# Mutating an antibody Fv against Spo0M

The starting design was a 232-residue antibody Fv, modelled with its loops resting mainly on strands of sporulation-control protein Spo0M from Bacillales.

Target: MILRKYMSLLGVGSATIDLILPKETYYPGEFIEGIFMIKGGTVDQQIKRIECDLVMTDLTNGNEKVIDTTTILTSKLIQSEESDQLTFTFKLADYIPTSSDERSYRFKTRLTFNEGVESKDQDIIQIISK

Starting design: VH: QLQLQESGPGLVKPSETLTLTCTVSGGSVSGRLDEMVWIRQPPGKGLEWIGHIINKESTEYNPSLKSRVTVSVDTSKNQFSLKLNSVAATDTALYYCARNDIRLALGAFDIWGQGTLVTVSS VL: QSALTQPASVSGSPGQSITISCTGTSSNIGRPNSVSWYQQHPGKAPELMIYKVSERASGVSDRFSGSKSGNTASLTISGLQAEDEADYYCSSVYGNVRSVFGGGTKLTVL

Predicted starting complex, target first:
Amino acid sequence: MILRKYMSLLGVGSATIDLILPKETYYPGEFIEGIFMIKGGTVDQQIKRIECDLVMTDLTNGNEKVIDTTTILTSKLIQSEESDQLTFTFKLADYIPTSSDERSYRFKTRLTFNEGVESKDQDIIQIISK
Amino acid sequence: QLQLQESGPGLVKPSETLTLTCTVSGGSVSGRLDEMVWIRQPPGKGLEWIGHIINKESTEYNPSLKSRVTVSVDTSKNQFSLKLNSVAATDTALYYCARNDIRLALGAFDIWGQGTLVTVSS
Amino acid sequence: QSALTQPASVSGSPGQSITISCTGTSSNIGRPNSVSWYQQHPGKAPELMIYKVSERASGVSDRFSGSKSGNTASLTISGLQAEDEADYYCSSVYGNVRSVFGGGTKLTVL
């Protein structure tokens, strides 16, 4: 117990987060809906927030830009081995440029605990024209 | 074609544990995007959401029942189960299992079993 | 106790349009795409009619339509037919993916 708590403060065996999206392809202006699935680690941890960035990568030079962010503030205790769920909603801007050979998009999710340790996830999406 | 069939005892004594099983044919209970749910309907009353499991491992329950209820999946038998502890007369109901593909929507139960009546009586 | 309020009963004559309301809160009905509607005939399991507020399930007549304003969802049935006589339930989903049903509405076709 104590060793596992100490290792969790170093990020070992921490709770994990996974963003489940119903599809991979979206239109500009669409509401994207999904579920954050949280699985408890080896010790109990207090969740501070979940942040999810829509990140654009310029594939010609590798530069990344955060287009928009959604944040869920919560103080939920996630018990060891516990599973939990939160809805995810995200509005794509009406004029967001589509995906191409030069431009890609992904969601970058961060689960932050009170002690500052983070768990991360990434999910690629395609934005196409109608 | 996906089909759901509830099974379990029709009669349970007060304070005992109710166990119901939902057997799935023509599909799987364990897909990453599958929401399997238990819903009950007391005689002459409305529908009550009991709880669900998503991706065979992530659960959520009705707060009024959470202390007494557990749901689970047995992937080897393609079965989704309900355990309800310490039953009382108020747990007498028609029990349904149902399914949602969350690619379509959250909480949109498109496939239902026929239901199984459970009576709690001494 | 249902967190979603529906009228206990509504009635209409063949050919008329009727509307069934479902009132909740910003935590359920007020969330985007969080409303479904079910039809239940006596002795039968519920059948999904509408999801995502206004999308008809496969095989559902275009006489059934759904809408929402604020925290109140509505199911409208046009061209009312005898076979529409049934119980109707709304449902919604909270932020923790937990679902809830309304208390149900008995539709009588006169």

All structures and outcomes here were computed, not measured, and real binding may differ. H: and L: mark the antibody's heavy and light chains, each numbered sequentially, and unprefixed residues belong to the target.

On the heavy side, H:Arg32 and H:Glu57 formed salt bridges with Asp18 and Lys39, while H:His52 and H:Ser58 hydrogen-bonded to Gln85. The light chain met the target around Glu33, Ile35 and Thr87. Each step began from the current lead, the best design up to that point.

## Step 1: H:Thr59→Leu

The predicted effect of H:Thr59→Leu on binding was unfavorable. This CDR-H2 threonine had only grazed Ser83 and Gln85, and the variant could not be placed reliably. Perhaps a larger, nonpolar side chain suited this polar patch poorly.

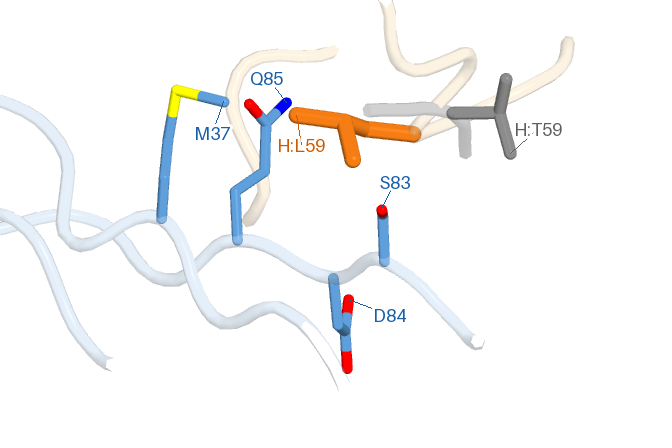
H:Thr59→Leu near Ser83, Asp84 and Gln85, with the old side chain gray, the new one orange and target residues blue. In every panel, a dashed line is a polar contact in that particular model; a bond that most other predictions lack is treated as absent in the text.

## Step 2: L:Asn33→Tyr

According to the model, L:Asn33→Tyr left binding essentially unaffected. In CDR-L1, asparagine had rested against Glu33 and hydrogen-bonded to it. Tyrosine leaned on Phe31 instead, while H:Leu106 picked up contact with Glu33. Aromatic packing apparently offset the lost bond, and the starting design remained the lead.

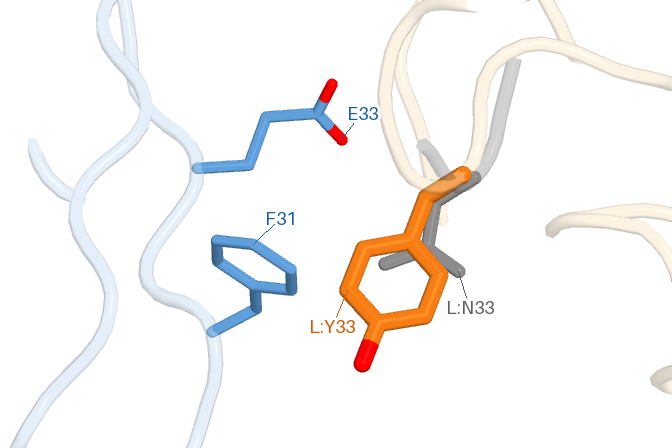
L:Asn33→Tyr beside Phe31 and Glu33.

## Step 3: H:Arg103→Ser

Relative to the current lead, H:Arg103→Ser was predicted to disfavor complex formation. The CDR-H3 arginine had lain against Pro22, whereas the variant's position was uncertain. Arginine's long stem can cover a proline ring, and serine was probably too short to substitute.

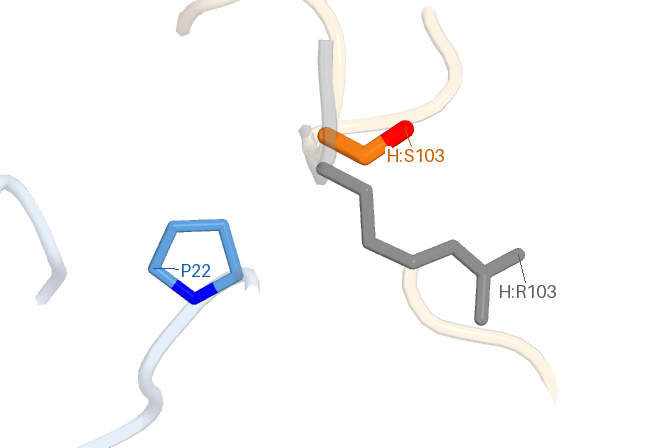
H:Arg103→Ser near Pro22, overlaid on the earlier design's pose.

## Step 4: L:Tyr94→Asp

The model said L:Tyr94→Asp strengthened the interface, and this variant became the current lead. Both residues merely brushed Thr87 from CDR-L3, so the gain may have been indirect. Elsewhere, L:Asn96 gained a hydrogen bond to Lys76, L:Val97 settled against Thr87, and H:Arg32 bonded to the backbone of Leu19.

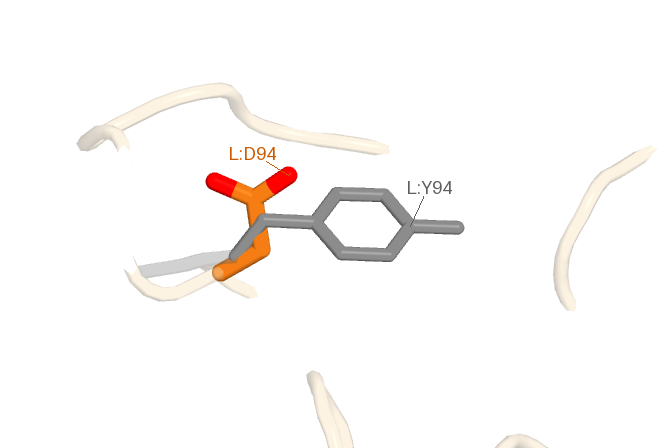
L:Tyr94→Asp, with no target residue close enough to draw.

## Step 5: L:Pro32→Tyr

Against the target, the L:Pro32→Tyr variant was predicted to perform far worse than the current lead. The CDR-L1 proline had packed against Phe31, and no dependable arrangement emerged with tyrosine. Proline is compact and restrains the backbone, so both fit and loop shape may have suffered.

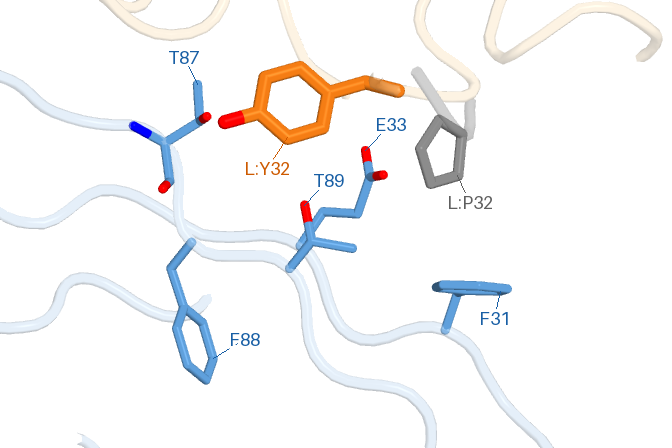
L:Pro32→Tyr near Phe31, Glu33 and Thr87, superimposed on the earlier design's pose.

## Step 6: H:Asn55→Asp + L:Pro32→Tyr

The computed effect of H:Asn55→Asp + L:Pro32→Tyr on binding was strongly unfavorable. H:Asn55 in CDR-H2 had contacted Met37, and L:Pro32 had contacted Phe31, but the variant's contacts were unclear. Since the tyrosine alone had already done great harm, the aspartate could not be judged.

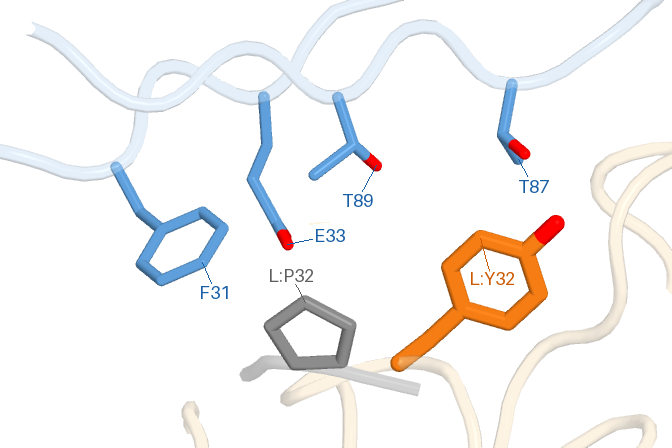
The pair's L:Pro32→Tyr mutation near Phe31, Glu33 and Thr89, laid onto the earlier design's pose.

## Step 7: L:Val97→Tyr

According to the model, L:Val97→Tyr sharply decreased binding. This CDR-L3 valine had nestled among Ile35, Gln85, Leu86 and Thr87. The variant found no convincing placement, plausibly because a site that fitted valine had no room for an aromatic ring.

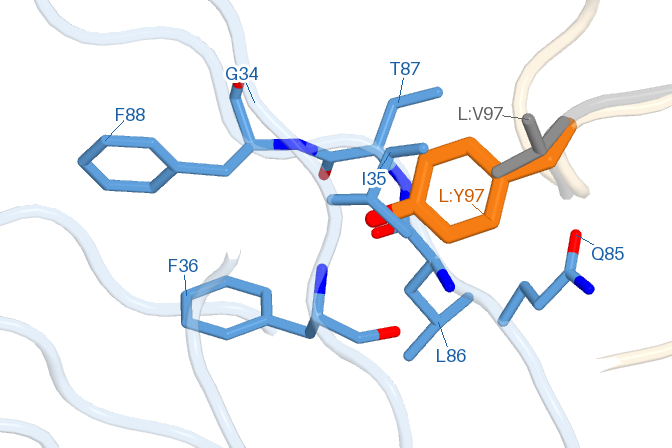
L:Val97→Tyr among Ile35, Gln85, Leu86 and Thr87, overlaid on the earlier design's pose.

## Step 8: L:Gly95→Ala

Relative to the current lead, L:Gly95→Ala seemed to leave modelled complex formation unaffected and was not kept. This CDR-L3 position hydrogen-bonded to Thr87 through its backbone, which alanine did too. H:Arg32 lost its bond to Leu19 at no evident cost.

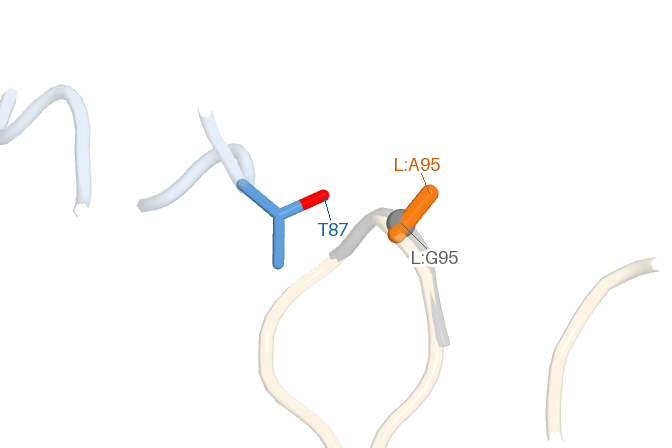
L:Gly95→Ala beside Thr87.

## Step 9: H:Glu60→Asn

The model indicated that H:Glu60→Asn strengthened the interface, and it joined L:Tyr94→Asp in the current lead. The CDR-H2 glutamate had held its negative charge close to that of Asp84. Neutral asparagine only skimmed Gln85, so relief of repulsion was the likeliest explanation.

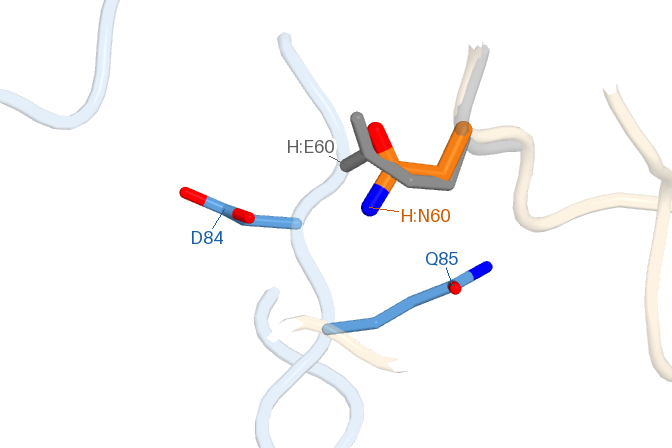
H:Glu60→Asn near Asp84 and Gln85.

## Step 10: H:Leu33→Asn

The H:Leu33→Asn variant performed far worse than the current lead in the predictions. In CDR-H1, leucine had pressed against Pro22, whereas asparagine made only glancing contact with Ile20 and Leu21. H:Arg32 also lost its packing against Ile20. Although H:Arg103 gained contact with Pro22, this hydrophobic patch apparently preferred leucine to a polar amide.

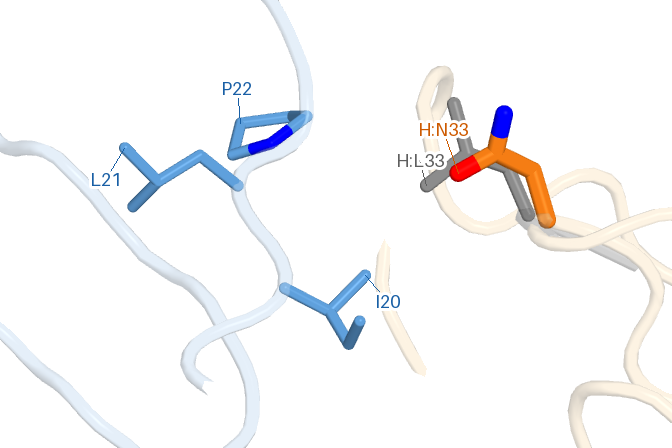
H:Leu33→Asn beside Ile20, Leu21 and Pro22.

## Step 11: L:Ile29→Val

The predicted effect of L:Ile29→Val on binding was essentially null, so isoleucine stayed. Neither residue made consistent contact with the target from this CDR-L1 position, and the loop presumably tolerated losing one carbon.

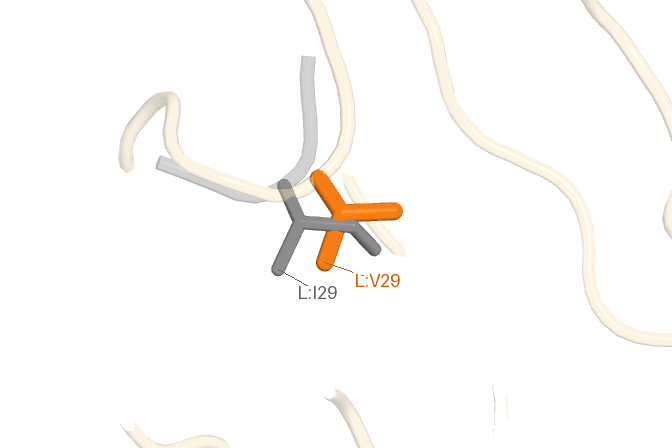
L:Ile29→Val, with no target residue near enough to show.

## Step 12: L:Asn33→Tyr

According to the model, L:Asn33→Tyr left binding about the same in the updated lead. It again exchanged the hydrogen bond and packing at Glu33 for contact with Phe31, and it was not carried forward.

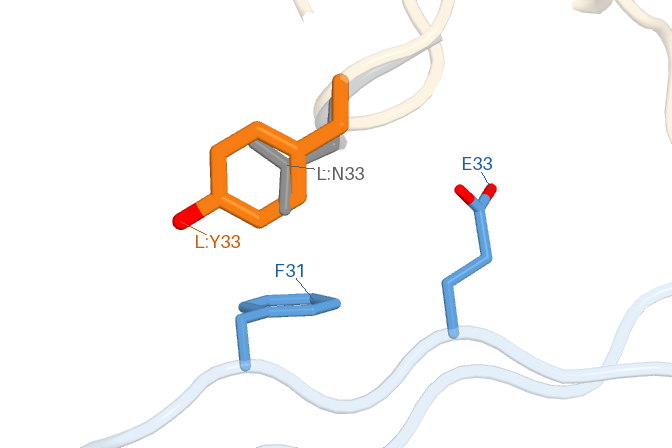
L:Asn33→Tyr with the target's Phe31 and Glu33.

## Step 13: L:Val93→Tyr

Compared with the current lead, L:Val93→Tyr appeared to leave predicted complex formation unchanged. Tyrosine packed against Thr87, which the CDR-L3 valine had scarcely reached, and L:Asn96 gained a hydrogen bond to the Gln85 backbone. However, L:Gly95 lost one bond to Thr87, and L:Val97 lost its packing against Leu86. Gains and losses seemingly cancelled, and valine stayed.

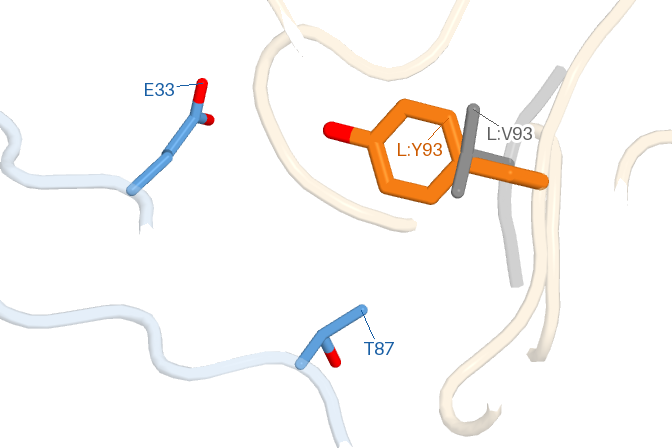
L:Val93→Tyr near Glu33 and Thr87.

## Step 14: H:Glu35→Leu + H:Met36→Trp

The model said H:Glu35→Leu + H:Met36→Trp strengthened the interface, and both entered the current lead. Neither original CDR-H1 residue had steadily touched the target. Afterwards, H:Leu35 just reached Ile35, while H:Trp36 made no lasting contact.

Elsewhere, H:Asn60 gained packing and a hydrogen bond with Gln85, and the L:Asp94 backbone bonded to Thr87. H:His52 lost its packing against Gln85, and L:Arg31 its bond to Thr87. The pair may have adjusted how the loops sat, but neither mutation could be credited alone.

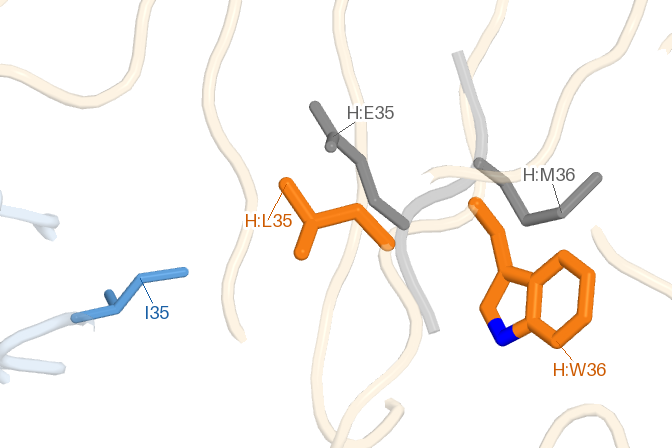
H:Glu35→Leu + H:Met36→Trp with the target's Ile35.

## Step 15: L:Asn33→Tyr

Against the target, the L:Asn33→Tyr variant was predicted to perform on par with the current lead. Tyrosine once more gave up Glu33 for Phe31, apparently an even trade in all three backgrounds, and asparagine was retained.

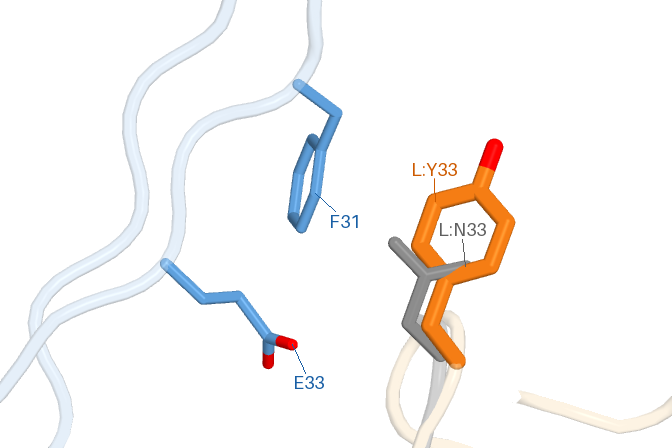
L:Asn33→Tyr next to Phe31 and Glu33.

## The final design: L:Tyr94→Asp + H:Glu60→Asn + H:Glu35→Leu + H:Met36→Trp

The best design overall came from step 14. It ranked far above the start, and its interface was predicted with confidence.

Final design: VH: QLQLQESGPGLVKPSETLTLTCTVSGGSVSGRLDLWVWIRQPPGKGLEWIGHIINKESTNYNPSLKSRVTVSVDTSKNQFSLKLNSVAATDTALYYCARNDIRLALGAFDIWGQGTLVTVSS VL: QSALTQPASVSGSPGQSITISCTGTSSNIGRPNSVSWYQQHPGKAPELMIYKVSERASGVSDRFSGSKSGNTASLTISGLQAEDEADYYCSSVDGNVRSVFGGGTKLTVL

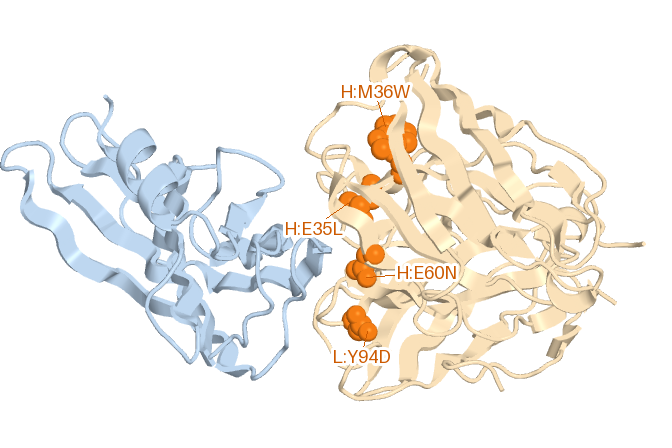
The whole final complex, with the target pale blue, the binder pale orange and side chains that differ from the start as orange spheres.

## What this target wants from a binder

So what did the predictions favor? First came hydrophobic contact of a suitable size: leucine at H:33 and a long side chain at H:103 against Pro22, proline at L:32 against Phe31, and compact valine at L:97 against Ile35 and Leu86.

Second came hydrogen bonds along the strand from Ser83 to Thr87. H:His52, H:Ser58 and a neutral H:Asn60 converged on Gln85, the H:Thr59 backbone met Ser83, and the backbones of L:Asp94 and L:Gly95 held Thr87. Salt bridges from H:Arg32 to Asp18 and H:Glu57 to Lys39 persisted, though neither was tested by mutation.

Side chains with little direct contact also counted: the model preferred aspartate to tyrosine at L:94, and favored H:Leu35 with H:Trp36 as a pair. It was indifferent to the substitutions tried at L:29, L:33, L:93 and L:95.

The predictions argued against a negative charge at H:60 beside Asp84, leucine at H:59 and small polar replacements facing Pro22. The largest penalties came with asparagine at H:33 and bulky tyrosine at L:32 or L:97.